Changing a nanobody against a single-stranded DNA-binding protein

The target is a single-stranded DNA-binding protein from the Terrabacteria group.

Target sequence: MMNEVVLVGRLTKDPEVVTTENNKKRALITLAVPRKFKNVDGIYETDFIRIVLWNVIALNTKEYCKSGDLLGVKGRIQINSYKDSEENTHYSTDIIAEKITFLTSKKANDVQETIEEEE

Starting nanobody, numbered sequentially along the chain: QVQLVESGGGLVQAGGSLRLSCAASGRLFGIPAMGWFRQAPGKERESVAAITWNGRSTHYADSVKGRFTISRDNSKNTVYLQMNSLKPEDTAVYYCAALKIDLSTGEEYVAYWGQGTQVTVSS

Structure prediction before any mutation:
Amino acid sequence: MMNEVVLVGRLTKDPEVVTTENNKKRALITLAVPRKFKNVDGIYETDFIRIVLWNVIALNTKEYCKSGDLLGVKGRIQINSYKDSEENTHYSTDIIAEKITFLTSKKANDVQETIEEEE
Amino acid sequence: QVQLVESGGGLVQAGGSLRLSCAASGRLFGIPAMGWFRQAPGKERESVAAITWNGRSTHYADSVKGRFTISRDNSKNTVYLQMNSLKPEDTAVYYCAALKIDLSTGEEYVAYWGQGTQVTVSS
Repeated sequence: MMNEVVLVGRLTKDPEVVTTENNKKRALITLAVPRKFKNVDGIYETDFIRIVLWNVIALNTKEYCKSGDLLGVKGRIQINSYKDSEENTHYSTDIIAEKITFLTSKKANDVQETIEEEE
Repeated sequence: QVQLVESGGGLVQAGGSLRLSCAASGRLFGIPAMGWFRQAPGKERESVAAITWNGRSTHYADSVKGRFTISRDNSKNTVYLQMNSLKPEDTAVYYCAALKIDLSTGEEYVAYWGQGTQVTVSS
């Protein structure tokens, strides 16, 4: 049984942690992950991938990471469903973080040295 | 390969002040925080202060709280320890440390140590 996602990308905003009804800590973060191939217009598109962080992972990511930081994330895919008031079933696909690694902060001179804007 | 170079140690009278500096050479890949540790003769090395790269969090040992201030200068890749109201018990070799953090567990690891700088506080 294998359910793994591995991502490297830049954090798009400072993490915010909320406390749920069950007294668990949760953060929703988004990583900007550039694609390695060009689209039909010759442009490298970026995927903005939402990741759910629970408990100590949420708290530590908030403490040590900020917008622009490059992170590595290992997680799993989780499918959830719910029914609305009209009995329609809705599905969501979540990436649940299991490990987050701080890689580096974004610096102005790093950006200028590459002459490439990948955000 | 990261090298940490400390400076600013020396001999000072009790009640005096010193400012330690730690300049990092090379890229601090995977290092979300920097810290200062110290080791007095016959004692184990202990954490003194730590600061996150983003500047959002600082931590201090109880024995130095209110007297020591950790800070950083991102443009110089340098971390500082301002030590005020020094006491003879602050006498130790002070080490700069680059800290890796397992964000999943909160476990801290020292990835790189400086060579250390002697601080001696005479009465």

Every structure and binding outcome here is computed, and none has been measured.

The first variant combines F29A, P32A and S104T in the binder. F29 rests on target L103, P32 on target Y64 and F102, and S104 touches target I57 and hydrogen bonds to the backbone of target E98. With these changes, engagement with the target will likely be preserved. The alanines give up some packing, while the threonine adds contact with target K99 and moves its hydrogen bond to the backbone of target I100. Losses and gains may cancel, and the starting design remains the incumbent, the best so far.

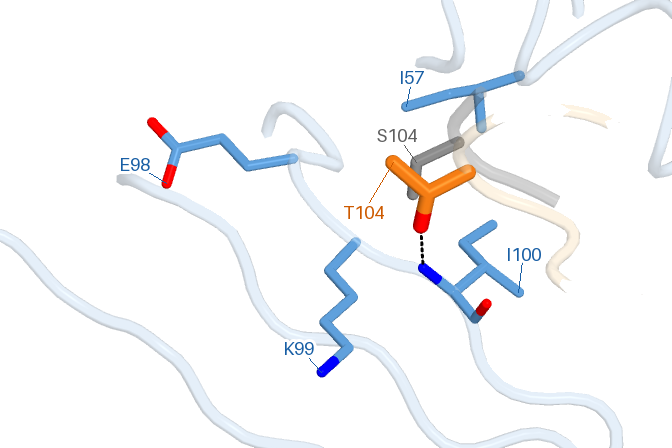
S104T beside target I57, E98, K99 and I100, with the old side chain gray, the new one orange and target residues blue. Throughout, dashed lines are the polar contacts of just the one model drawn; the description keeps to bonds found in a majority of the models.

Next come R27I, P32F and N54Y. Binder R27 has no lasting contact, P32 lies against the target's aromatic pair, and N54 hydrogen bonds to the backbone of target E63 and Y64. The model suggests that these changes leave affinity far lower than before. No reliable pose emerges. The new rings may crowd the interface, but no single change can be blamed.

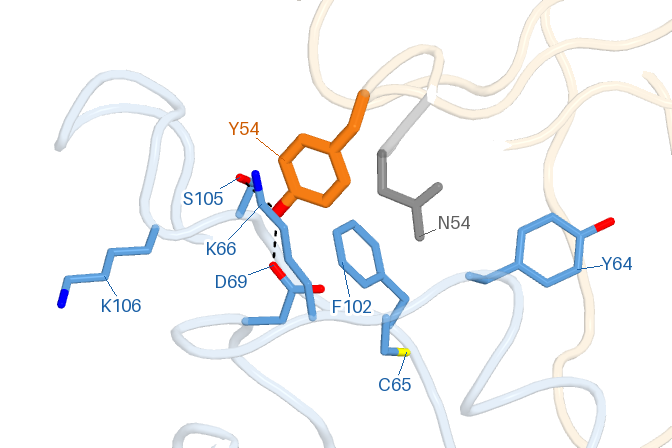
N54Y with target Y64, C65 and K66.

N54T alone alters that CDR2 asparagine, which also leans on target K66. The expected effect on affinity is negligible. Threonine keeps the bond to the target's E63 backbone and packs against Y64, C65 and K66, so a compact polar residue seems adequate here. The incumbent stays.

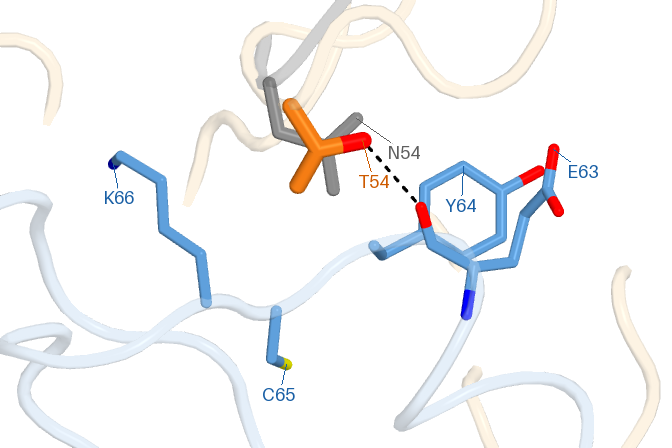
N54T with target E63, Y64, C65 and K66.

F29S, G30L and N54L alter the binder's packing on target L103, the glycine whose backbone bonds to that same residue, and the hydrogen-bonding asparagine. If the binder takes on all three, its engagement will likely be severely impaired. The model cannot place it with confidence. Leucine lacks the polar group shared by asparagine and threonine, though either CDR1 change could also be responsible.

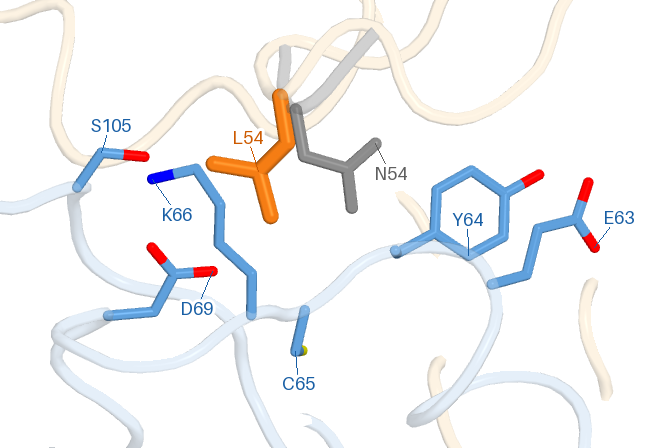
N54L, laid onto the incumbent's pose, near target E63, Y64 and K66.

Another variant joins G30I, I101F and S104N. Binder G30 pairs with the target backbone, I101 packs against target Y64, and S104 sits by target I57. The model suggests a steep drop in affinity. It finds no dependable pose, perhaps because each change adds bulk at an existing contact.

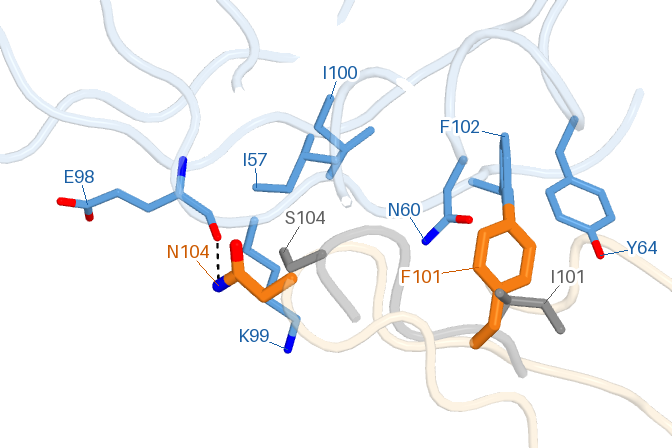
S104N and I101F with target I57, Y64, E98 and I100.

S57R, D102N and S104Y replace binder residues that respectively rest on target E63, graze target N60 and touch target I57. The predicted effect on affinity is strongly detrimental, with no settled pose. Arginine might seem a natural partner for E63, but it and tyrosine may be too large for sites that held serines.

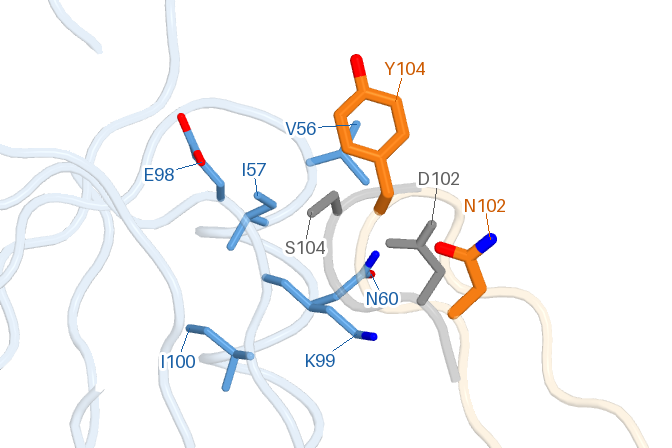
S104Y and D102N with target V56, I57, N60 and E98.

P32V changes only the CDR1 proline lying on target Y64 and F102. If the binder takes on this valine, its engagement will likely be greatly weakened. The pose becomes uncertain. Since alanine was tolerated in the first variant, proline's ring seems dispensable, and a branched side chain may simply fit badly.

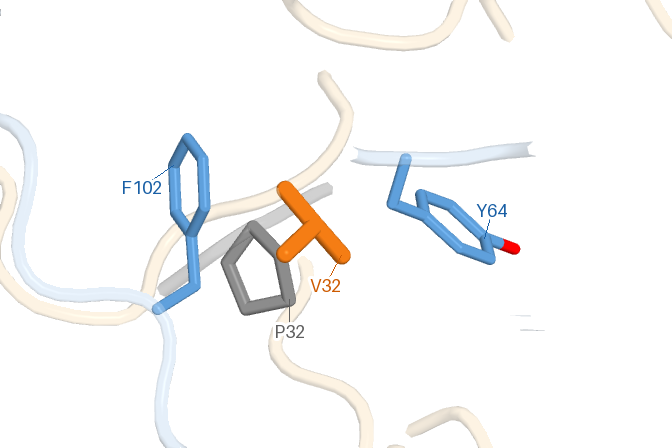
P32V with target Y64 and F102.

G30I now appears alone, at the glycine that bonds to the backbone of target L103. The model suggests that it leaves affinity much lower, and offers no trustworthy pose. Glycine allows close approach and unusual backbone angles, either of which this loop may need. This change could by itself explain the earlier result with I101F and S104N.

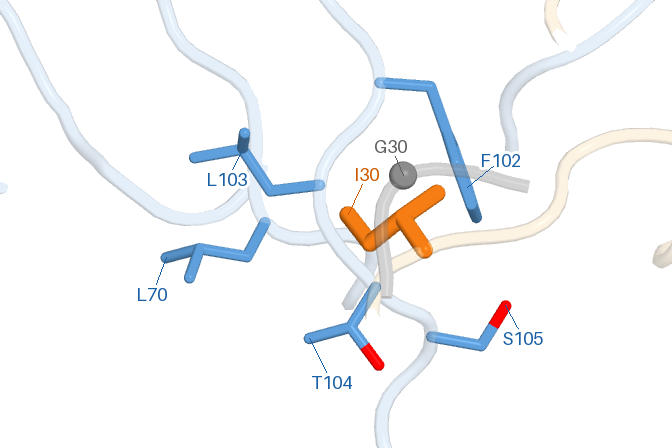
G30I, laid onto the incumbent's pose, near target F102, L103 and T104.

G30L, S57Y and L103T alter that glycine, the serine beside target E63, and the binder's own L103, which packs among target N60, Y64 and I100. The expected effect on affinity is very harmful, and no convincing complex forms. Threonine would probably fill less of the leucine's hydrophobic site, but the simultaneous loss of G30 obscures its role.

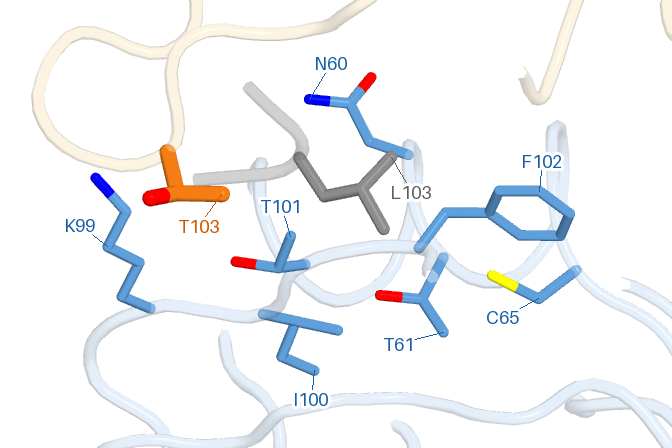
Binder L103T, laid onto the incumbent's pose, near target N60, I100 and F102.

P32R puts a long, charged residue where the binder's proline meets target Y64 and F102. With this change, engagement will likely be badly impaired. The model settles on no clear pose. Taken with the alanine, valine and phenylalanine variants, this suggests that the position suits only small, unbranched residues.

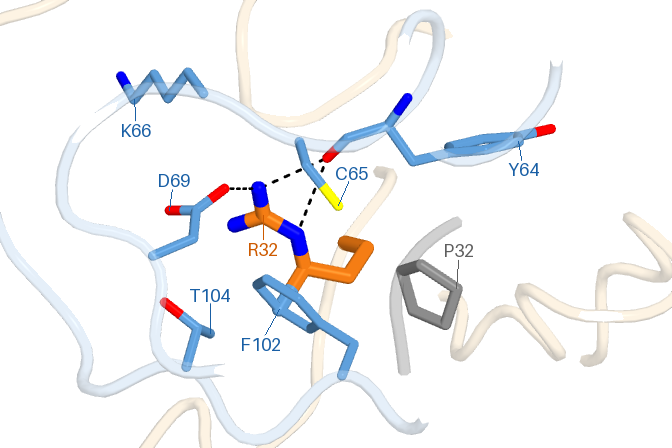
P32R with target Y64, K66 and F102.

D102Y replaces a CDR3 aspartate that only brushes target N60. The model suggests that affinity ends up far lower, again without a credible pose. So faint a contact does not explain the loss, although the aspartate may help shape its loop.

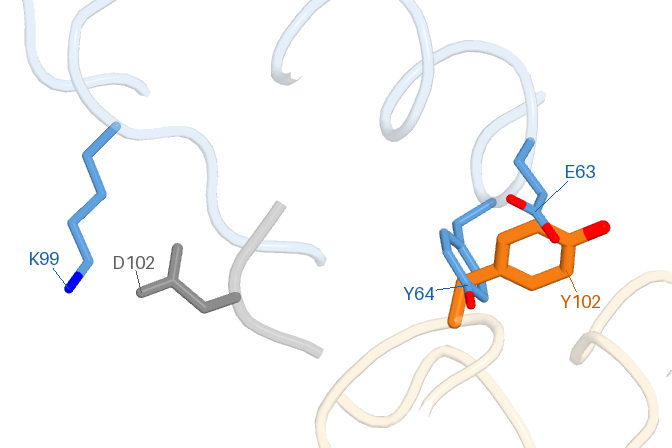
D102Y, laid onto the incumbent's pose, near target E63, Y64 and K99.

S104T returns with T105S and Y109E, all in CDR3. Binder S104 contacts target I57 and E98, T105 skims target V56 and N60, and Y109 makes no regular contact. The predicted effect on affinity is beneficial, and this variant becomes the incumbent. Binder T104 again packs on target I57 and K99 and bonds to the I100 backbone, while binder L103 gains target F102. The other two positions engage the target no more than before. Threonine's extra methyl group may improve the fit, but these contacts also appeared in the neutral first variant, so the credit stays with the trio.

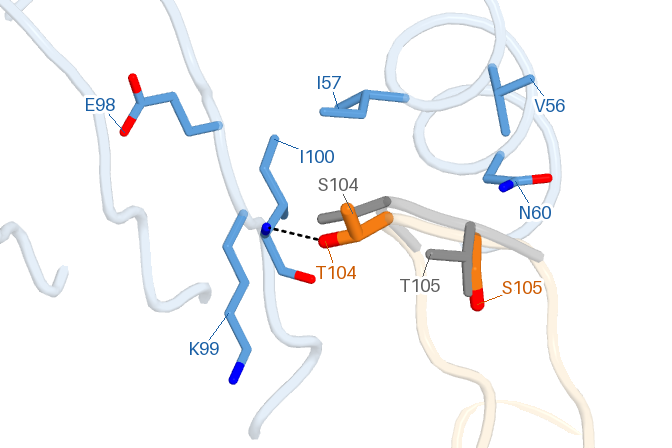
S104T and T105S with target V56, I57, K99 and I100.

E108R reverses the charge of a binder residue with no persistent target contact in the new incumbent. If the binder takes on E108R, its engagement will likely be greatly enhanced, and the change is carried forward. The arginine makes no steady contact either, but CDR1 finds new partners. Binder R27 hydrogen bonds to target S105, and binder L28 pairs backbones with target K106. Binder G30 now bonds to target T104 in place of L103. The benefit appears indirect, and the contacts do not show how the arginine causes it.

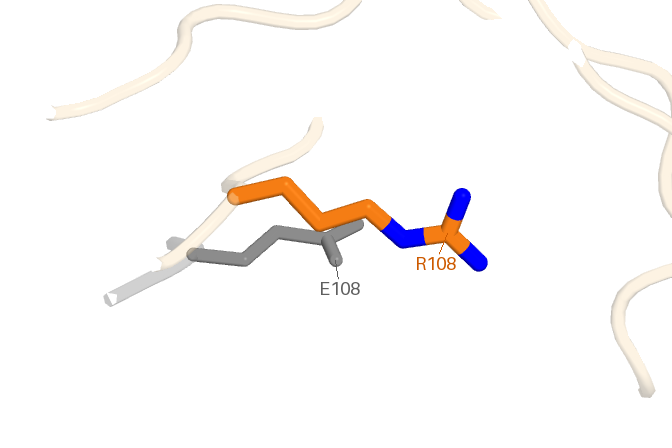
E108R, with no target residue close enough to be drawn.

S57N enlarges a binder serine that now both touches and hydrogen bonds to target E63. The model suggests that this leaves affinity far below the incumbent's. Asparagine bonds to the E63 backbone instead, the new CDR1 bonds to target S105 and K106 vanish, and binder G30 returns to target L103. A slightly longer side chain may be enough to unsettle the wider arrangement.

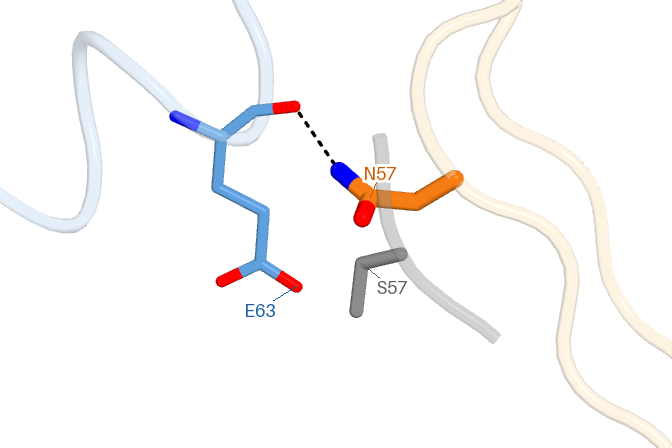
S57N with target E63.

R27K, L28F and P32R all fall in CDR1. Binder R27 bonds to target S105, L28 pairs with and packs on target K106, and P32 covers target Y64 and F102. The expected effect on affinity is strongly unfavorable. The lysine loses the S105 bond, the phenylalanine keeps the backbone pairing, and the arginine packs on F102 but not Y64. Binder F29 and G30 lose contacts too. P32R, damaging alone earlier, is a plausible cause, though it is not isolated here.

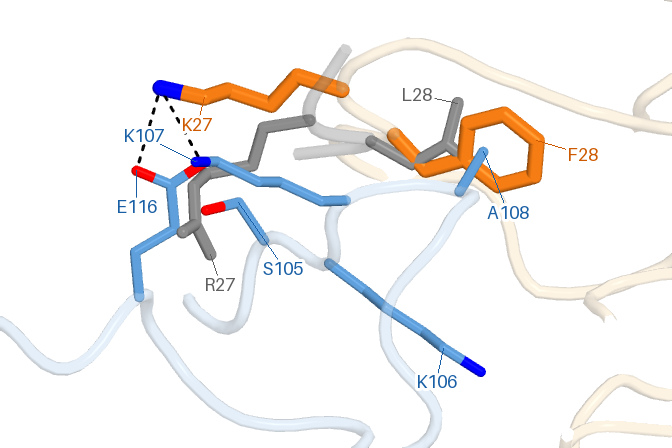
R27K and L28F with target S105, K106, K107 and A108.

F29Y adds a hydroxyl to the binder ring resting on target L103. With this change, engagement will likely hold steady, and the incumbent stays. The tyrosine packs on target S105 instead. Alanine was also tolerated in combination, so this position seems fairly permissive.

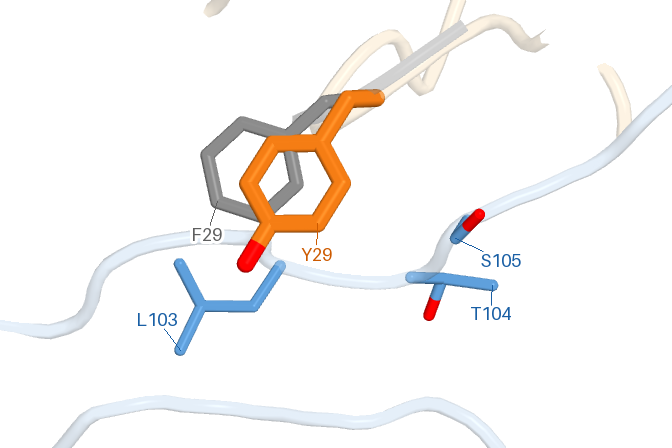
F29Y with target L103, T104 and S105.

G26N, R56K and G106L come together. Binder G26 grazes target K106 and K107, and binder G106 grazes target N60. Binder R56 forms a salt bridge with target D14 and bonds to the backbone of target K62 and C65. The model suggests that affinity falls sharply. Neither N26 nor K56 holds a contact, L106 remains marginal, and binder F29 and N54 lose some of their grip. Lysine keeps the charge but lacks arginine's broad array of hydrogen bond donors, which may matter, as may the lost glycines.

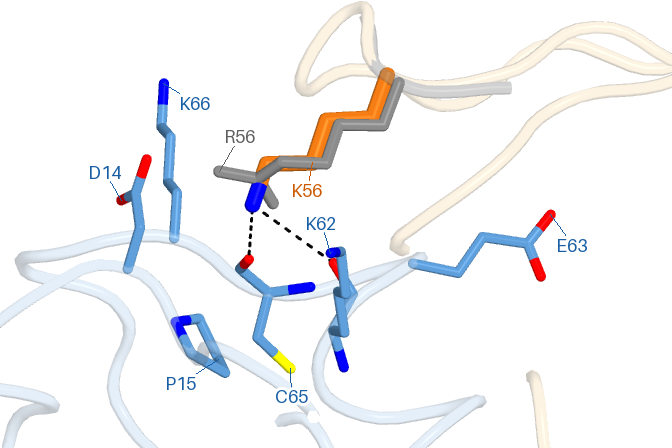
R56K with target D14, K62 and C65.

L28R replaces the binder leucine that packs and pairs backbones with target K106. The predicted effect on affinity is heavily detrimental. The pose shifts, the arginine only brushes target E113, and the binder loses its bonds to target T104, S105 and K106. A positive charge may be unwelcome beside the target's lysines.

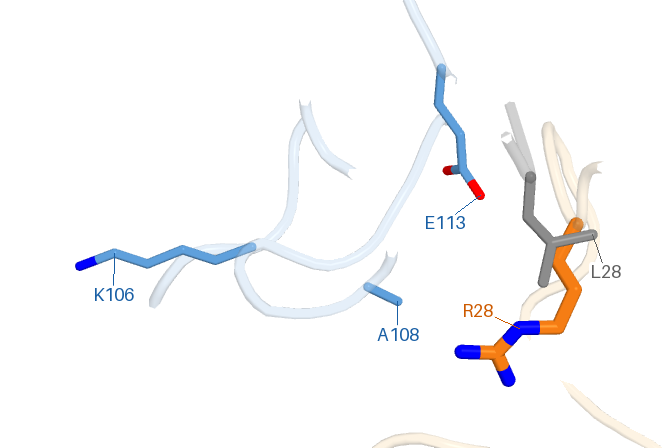
L28R with target K106, A108 and E113.

The best design overall carries S104T, T105S, E108R and Y109E. It has a confidently modelled interface and is predicted to bind far better than the start.

Final sequence: QVQLVESGGGLVQAGGSLRLSCAASGRLFGIPAMGWFRQAPGKERESVAAITWNGRSTHYADSVKGRFTISRDNSKNTVYLQMNSLKPEDTAVYYCAALKIDLTSGEREVAYWGQGTQVTVSS

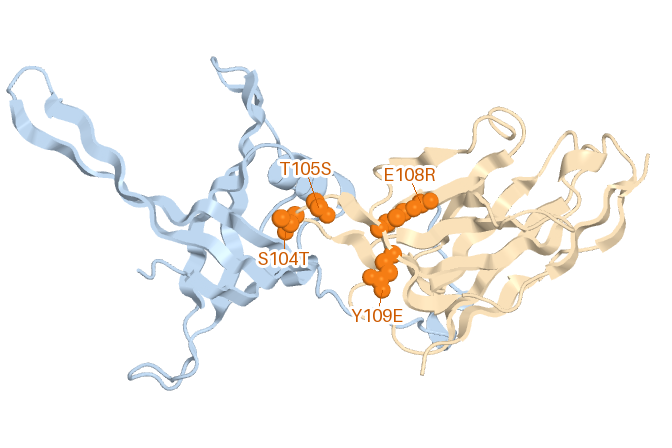
The final complex, with the target pale blue, the binder pale orange and the side chains that differ from the start as orange spheres.

The predictions favor a binder that surrounds target Y64 and F102 with close packing: proline or perhaps alanine at binder position 32, and hydrophobic residues such as I101 and L103. Beside them, binder T104 fits against target I57 and K99. In CDR2, the favored pattern is a compact polar residue at 54, serine at 57, which joins H59 in bonding to target E63, and probably arginine at 56 to reach target D14.

Along the target's stretch from L103 to N109, the predictions favor backbone pairing through binder G30 and L28, supported by R27 and the framework residues N74, S75 and N77. They also favor arginine at binder 108, despite its lack of direct contact. They disfavor bulky or branched residues at binder positions 30 and 32, asparagine at 57, arginine at 28 and tyrosine at 102.